The target is an HxlR family transcriptional regulator from the PVC group.

Target sequence: MTNQIAAAKSKCPLTDLVDIIGGRWKVLALWRLIDGCKRFTELRRAMPGVTQKMLTQQLRQLEEDGLVTRKIYPQVPPKVEYRLTKTGEELCTLLVTLADWATLHMPALEAGKVTKKRMTETQEVIV

Starting nanobody, numbered sequentially along the chain: QVQLVESGGGLVQPGGSLRLSCAASGFVFSLFTMNWYRQVPGQGLEWVTSISTTGTTTYADSVKGRFTVSRDNPKSTVSLQMNSLKPEDTGVYYCMANFRPLPDPKHWGQGTQVTVSS

The predicted pose of the binder on its target:
């Protein structure tokens, strides 16, 4: 029950965090909110390829994790806006650092994989 | 709502100085690269300078050594100190904010006029 969940989450905070933000849509949704509150349709338009069902699920999970908050305006039709919480903003700061690292290193990592594969194939043919 | 409001423009004699300011609101300012562009009469929009989230600055060759960009994240402002102004620096100066991990959106201010003339 509660202890079981707590024990699973206490093994490694970083792997727990990766599970929380894993998948392409959660990080992109967070990033689309760094420049202000957005309605659902604005977010979906800024996230090509996401379905309405998937975005609904991602936003719910982000809200449950305390990274995003939803504000409902009782109008006709109802207005719903999403925004980052303070915790969500702090996480985005860390994610930008990781994105910077990825920008710097991923091209070299991919180039290394291509070069190694070509060298391996050449050796096999010659040998 | 994202807003960028430039100020500090005006008329100044050649060799003079101006300090432009850009007040930002509606976004997580510290995560955005801040940029100055200018629209020079008879020419297109020209990049002037950028300041990264960590404070690293870059400048167009035409302004290097004369212009200094700075940012104040707690106040959500970016400033451009312009020294040794020349008539060719005349134009409308725009503040622009972009979030480097994504190609869009880019947020633009309304601009402030700088006129360098005798």
């Amino acid at each position: 029950m509660t202890n079981q969940i707590a024990a699973a989450k206490s093994k490694c905070p970083l792997t727990d965090l990766v599970d929380i933000i894993g998948g392409r849509w959660k990080v992109l949704a967070l990033w689309r909110l760094i420049d202000g509150c957005k309605r659902f349709t604005e977010l979906r338009r800024a996230m090509p390829g996401v379905t309405q069902k998937m975005l609904t699920q991602q936003l719910r999970q982000l809200e449950e994790d305390g990274l995003v908050t939803r504000k409902i305006y009782p109008q006709v039709p109802p207005k719903v806006e999403y925004r980052l919480t303070k915790t969500g903003e702090e996480l985005c700061t860390l994610l930008v650092t990781l994105a910077d690292w990825a920008t710097l290193h991923m091209p070299a990592l991919e180039a290394g994989k291509v070069t190694k594969k070509r060298m391996t194939e050449t050796q096999e043919v010659i040998v | 709502q994202v807003q960028l409001v430039e100020s500090g423009g005006g008329l100044v004699q050649p060799g003079g100085s101006l300090r432009l300011s850009c007040a930002a609101s509606g976004f997580v300012f510290s995560l955005f690269t801040m940029n100055w562009y200018r629209q020079v009469p008879g020419q297109g929009l020209e990049w002037v300078t950028s300041i990264s989230t960590t404070g690293t600055t870059t400048y167009a060759d035409s302004v290097k050594g004369r212009f200094t960009v700075s940012r104040d994240n707690p106040k959500s402002t970016v400033s451009l100190q312009m020294n040794s102004l020349k008539p060719e620096d005349t134009g409308v100066y725009y503040c622009m904010a972009n979030f480097r991990p994504l190609p869009d959106p880019k947020h633009w201010g309304q601009g402030t006029q700088v006129t360098v003339s005798s």

All the structures and effects on binding described here are computed predictions, and none comes from an experiment.

## Design 1: position 27

The mutation is F to L at position 27, in the binder's CDR1, and predicted affinity increases. Both side chains rest against D35, in a loop of the target, so a change of partner does not explain the gain. Leucine may simply fit this edge of the site more comfortably than a broad, rigid ring while still offering a nonpolar surface. L27 is carried forward, and this design becomes the parent, the best so far and the basis for the next mutation.

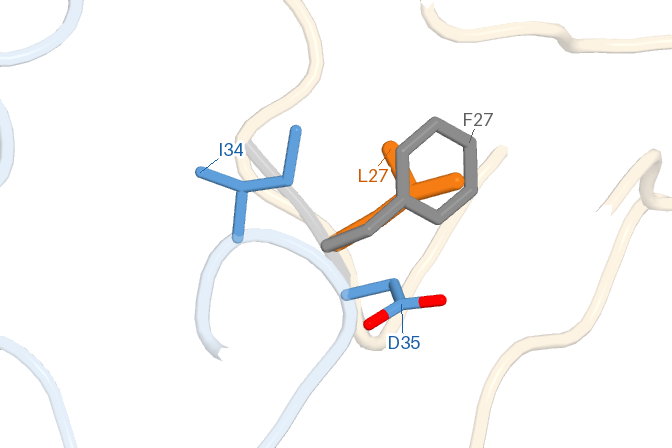
F to L at binder position 27 beside target I34 and D35, with the old side chain in gray, the new one in orange and target residues in blue. Dashes in these pictures mark polar contacts in a single prediction; a bond that most other predictions lack is treated as absent in the text.

## Design 2: position 28

Changing V to L at position 28, also in CDR1, is predicted to be neutral. Either residue lies against target I34 and E89 and forms a backbone-to-backbone hydrogen bond with I34. That bond needs no particular side chain, and the longer leucine finds no new partner, which probably explains the tie. The parent keeps V28.

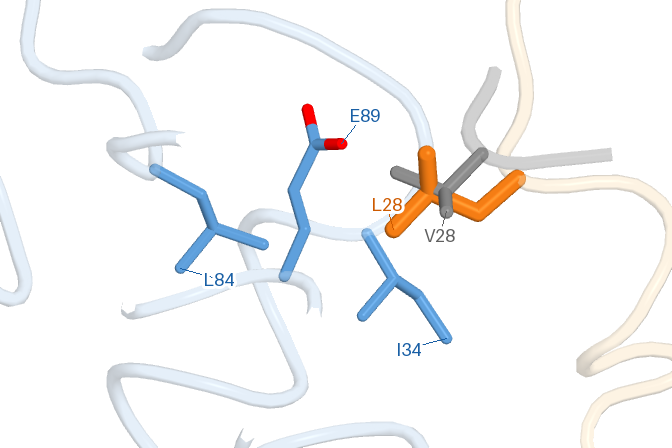
V to L at binder position 28, shown with target I34, L84 and E89.

## Design 3: position 99

In CDR3, F to V at position 99 gives a large predicted loss. The parent's phenylalanine covers W31, I34 and V96, a hydrophobic patch on the target's helices. The valine design has no reliably modelled binding position, so its contacts cannot be compared. A plausible reading is that valine is too short to replace a ring spanning this patch. F99 stays.

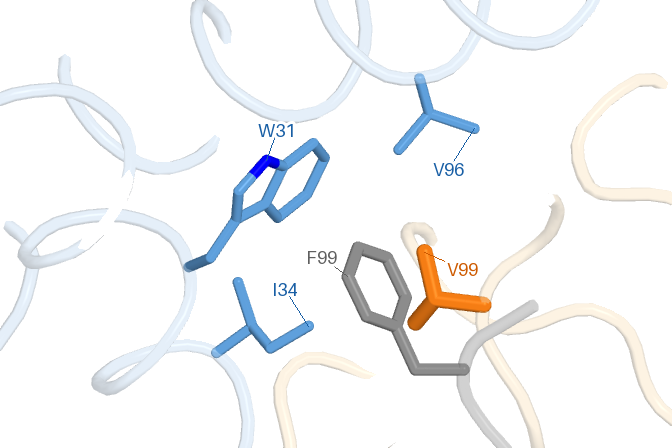
F to V at binder position 99, with target W31, I34 and V96.

## Design 4: position 27

With L to S at position 27, predicted binding is weaker than in the parent. Leucine leans on target D35, whereas serine only grazes I34. The neighbouring binder residue V28 loses both its backbone hydrogen bond and its packing with I34, and binder L102 parts from target L28. Binder Q1 picks up a contact with target G36, evidently without making up the difference.

Taken with the first design, this suggests that a medium-sized nonpolar side chain seats CDR1 best, with phenylalanine a less comfortable fit and serine too small or polar. L27 is retained.

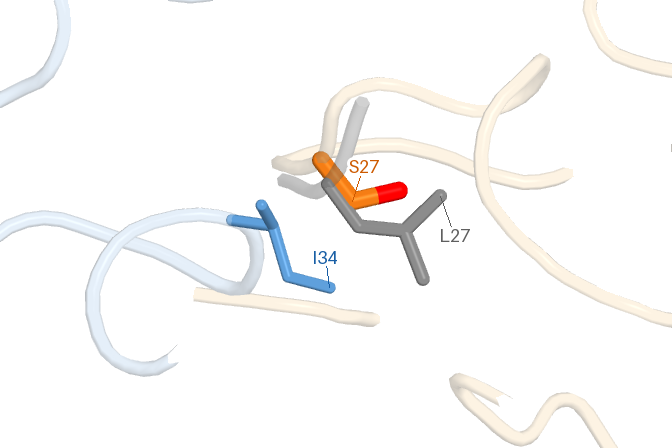
L to S at binder position 27 near target I34, with the old binder superimposed on the new pose.

## Design 5: position 102

The CDR3 mutation L to V at position 102 is predicted to be harmful. Leucine reaches across L28, W31 and R32 on a target helix, but valine keeps only W31. Both are aliphatic, so the likely problem is reach: valine is a carbon shorter and branches close to the backbone. The parent is unchanged.

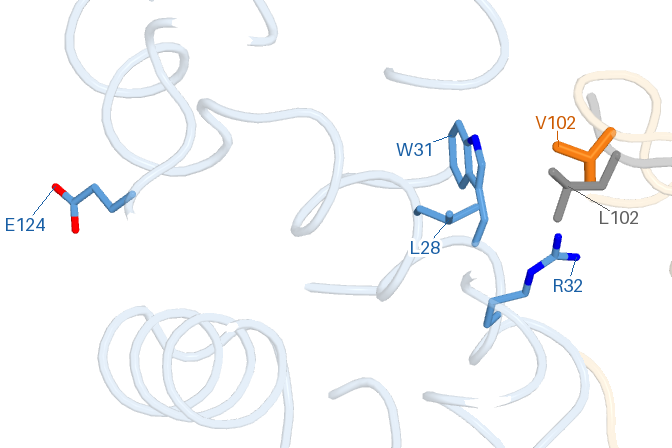
L to V at binder position 102, shown with target L28, W31, R32 and E124.

## Design 6: position 105

Replacing P with I at position 105, further along CDR3, brings a predicted gain. Proline makes only glancing contact with target R32 and D35, while isoleucine settles against I34 and D35. The added packing appears to outweigh the loss of a backbone hydrogen bond between binder D104 and target R32. Removing proline also frees the loop's backbone, and this design cannot separate that effect from the new contacts. I105 joins L27 in the parent.

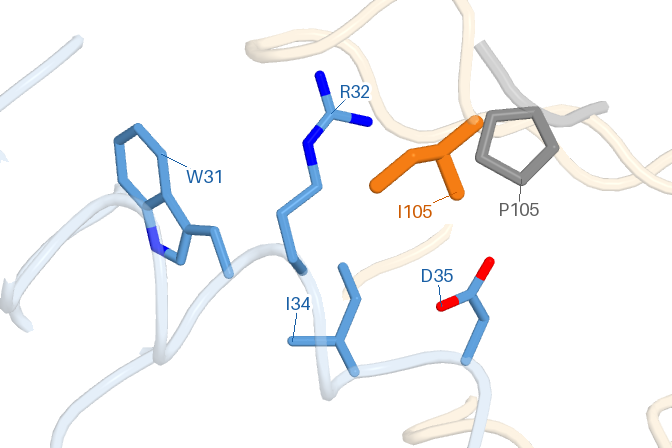
P to I at binder position 105, with target W31, R32, I34 and D35.

## Design 7: position 101

The mutation P to Y at position 101, in CDR3, is predicted to be beneficial. In the parent, proline touches target W31 and V96. Tyrosine keeps W31, gives up V96 and extends along the target helix to lie against A99 and D100. It also hydrogen bonds to the backbone of A99 and D100 and to the side chains of D100 and T103.

Tyrosine seems well matched to a spot where a hydrophobic surface meets polar groups, since its ring can pack while its hydroxyl forms hydrogen bonds. Proline's side chain has neither the length nor the polar group for this. The parent now carries L27, Y101 and I105.

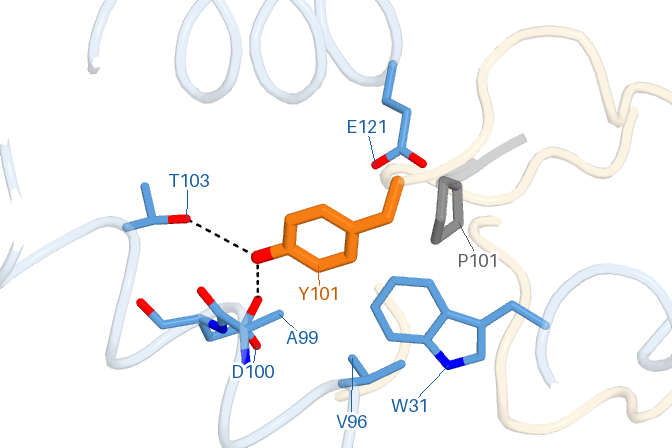
P to Y at binder position 101, shown with target W31, V96, A99, D100, T103 and E121.

## Design 8: position 28

V to L at position 28 returns on the updated parent, and predicted affinity is essentially unchanged. As before, both residues keep the backbone hydrogen bond to target I34 and the contacts with I34 and E89. The intervening CDR3 mutations have created no apparent advantage for a longer side chain here, and V28 remains.

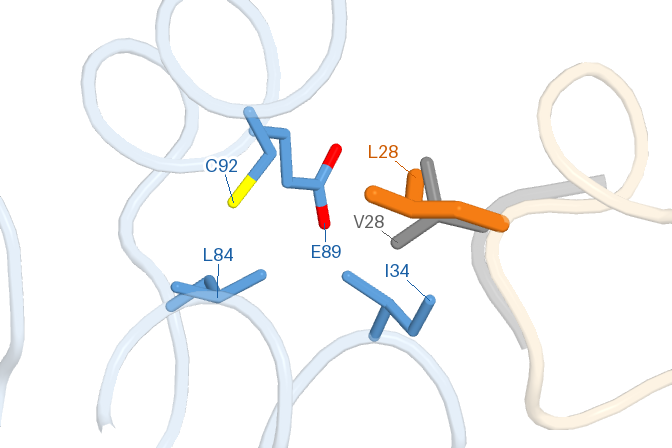
V to L at binder position 28, with target I34, L84, E89 and C92.

## Design 9: position 99

Predicted affinity decreases with F to M at position 99. Methionine still meets target W31 and I34 but misses V96. Elsewhere, binder F32 gains a contact with target D35, and binder L102 loses its contact with target L28. Being long and hydrophobic is apparently not enough, as a thin, flexible chain covers the patch less fully than a flat ring does. The parent keeps F99.

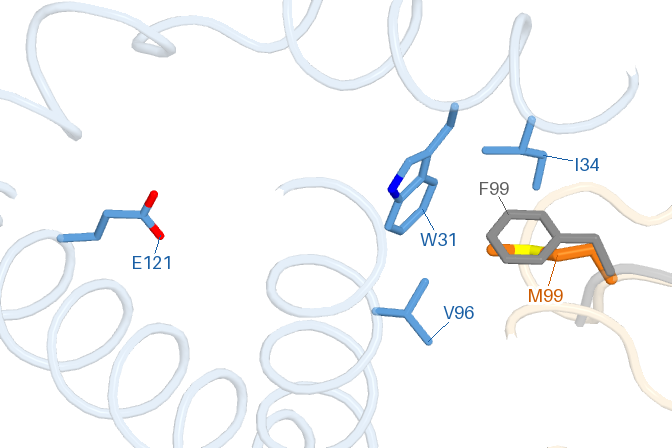
F to M at binder position 99, shown with target W31, I34, V96 and E121.

## Design 10: position 31

In CDR1, L to I at position 31 is predicted to be harmless, though it brings no gain. Leucine contacts target I34, C92, T93 and V96, and isoleucine retains all of these except C92. Binder I105, which touches only target D35 in the current parent, also regains contact with I34. This largely nonpolar surface seems to accept either branching pattern at the same side-chain size. L31 is kept.

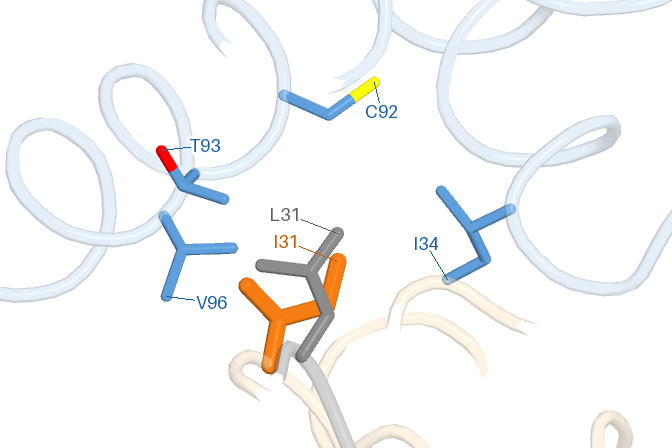
L to I at binder position 31, with target I34, C92, T93 and V96.

## Design 11: position 99

F to V at position 99, now made on the parent with Y101 and I105, is predicted to be strongly deleterious. This time there is a modelled pose to inspect, in which valine holds on to target I34 but reaches neither W31 nor V96. As with methionine, binder F32 picks up target D35 and binder L102 lets go of target L28.

The predicted order at this position, phenylalanine above methionine above valine, follows how much of the hydrophobic patch each covers. The improvements elsewhere in CDR3 do not compensate for losing the ring, and F99 stays.

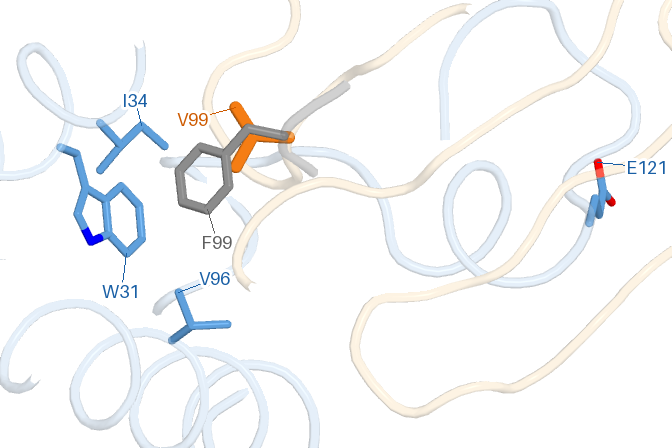
F to V at binder position 99, shown with target W31, I34, V96 and E121.

## Design 12: position 105

Changing I to L at position 105 leaves predicted binding about the same. Leucine keeps isoleucine's contact with target D35 and adds I34, while binder H107 no longer rests against D35 and binder L102 loses target L28. These changes may offset each other. They also show that the contact with target L28 can disappear without a predicted penalty, so its loss alone is a poor explanation for the weaker designs. The parent retains I105.

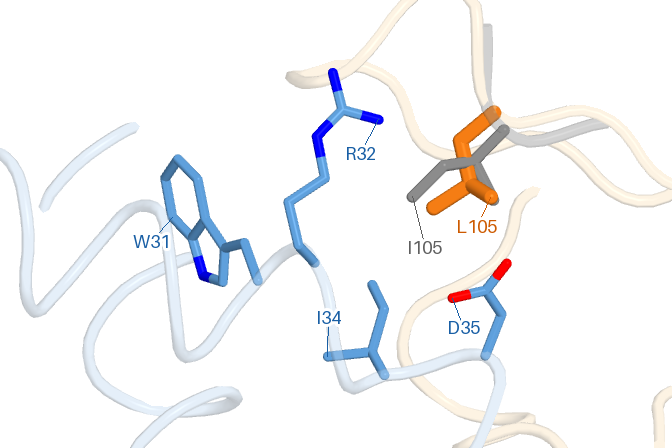
I to L at binder position 105, with target W31, R32, I34 and D35.

## Design 13: position 102

The mutation L to Y at position 102 results in a predicted loss. Tyrosine touches the same target residues as leucine, L28, W31 and R32, so the contacts do not account for the outcome. Its rigid ring or its hydroxyl may be awkward to accommodate here. With the shorter valine also disfavored, this site seems to prefer leucine's size and shape, and L102 is kept.

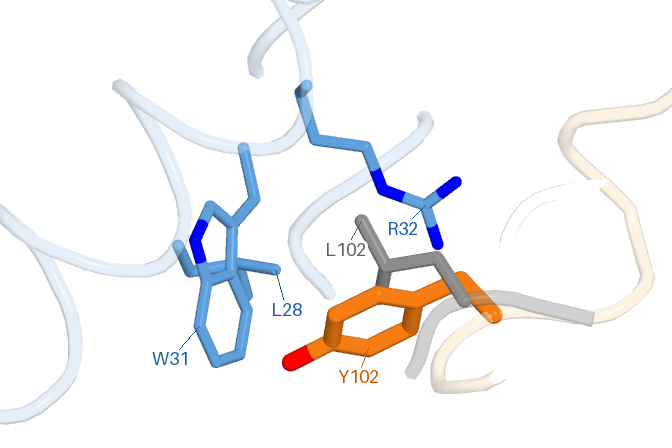
L to Y at binder position 102, shown with target L28, W31 and R32.

## Design 14: position 32

With F to N at position 32, in CDR1, predicted binding is much weaker. Phenylalanine sits against target I34, which asparagine scarcely reaches, and binder L102 again loses target L28. A small polar amide is a poor partner for isoleucine, but the penalty is large for so limited a change in contacts. The ring may also brace the binder's own loops, although the contacts with the target cannot establish that. F32 remains.

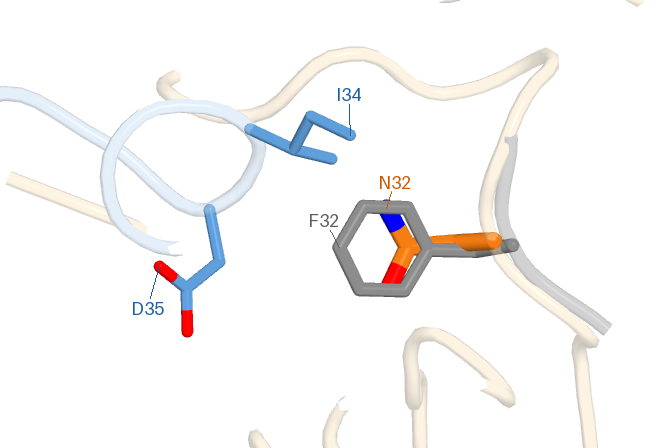
F to N at binder position 32, with target I34 and D35.

## Design 15: position 26

G to T at position 26, at the start of CDR1, is predicted to be neutral. Glycine only brushes target D35 and G36, and threonine is similarly peripheral, adding just a faint contact with I34. There seems to be room for a small side chain but little for it to grip. The parent keeps G26.

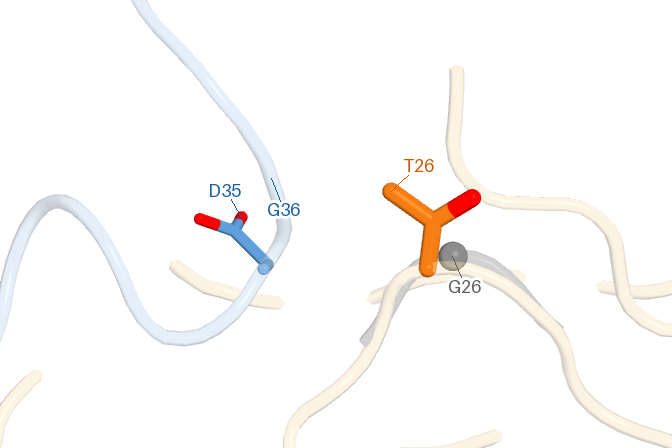
G to T at binder position 26, shown with target D35 and G36.

## The final design

The best design overall is design 7, which combines F to L at position 27, P to Y at position 101 and P to I at position 105. It shows a large predicted gain over the starting nanobody, and its interface is modelled with confidence.

Final sequence: QVQLVESGGGLVQPGGSLRLSCAASGLVFSLFTMNWYRQVPGQGLEWVTSISTTGTTTYADSVKGRFTVSRDNPKSTVSLQMNSLKPEDTGVYYCMANFRYLPDIKHWGQGTQVTVSS

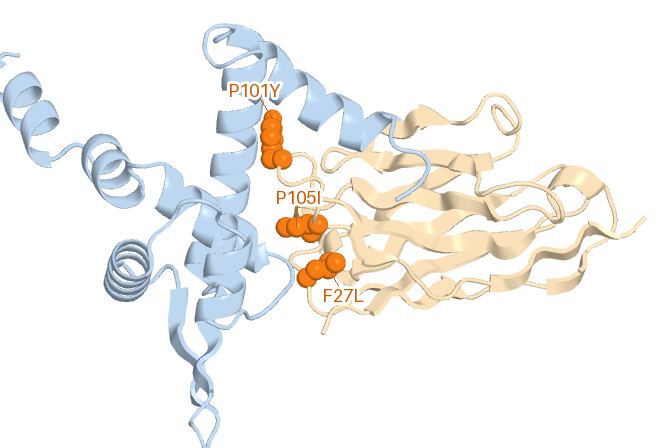
The whole final complex, with the target in pale blue, the binder in pale orange and the side chains that differ from the start as orange spheres.

## What this target wants from a binder

The predictions favor thorough coverage of the hydrophobic surface formed by target W31, I34 and V96. Binder F99 spans that patch and F32 adds to the cover on I34, and replacing these rings produces the largest predicted losses. Beside them, position 31 takes leucine or isoleucine, and position 28 takes valine or leucine while its backbone bonds to target I34.

Around this core, the predictions favor tyrosine at binder position 101, where it joins packing on target W31 with hydrogen bonds to A99, D100 and T103. They favor leucine at position 102, against target L28, W31 and R32. Near target D35, they prefer medium-sized aliphatic side chains, with leucine at position 27 and isoleucine or leucine at position 105. Position 26 tolerates glycine or threonine.

The final model also has salt bridges from binder R100 to target D100 and from binder D104 to target R32, while binder H107 hydrogen bonds to target D35 and binder V2 rests against it. None of these binder residues is mutated in the series, so their individual contributions are unknown.

The predictions argue against giving up the ring at binder position 99, placing a small polar residue at 27 or 32, shortening or enlarging the leucine at 102, and returning to proline at 101 or 105.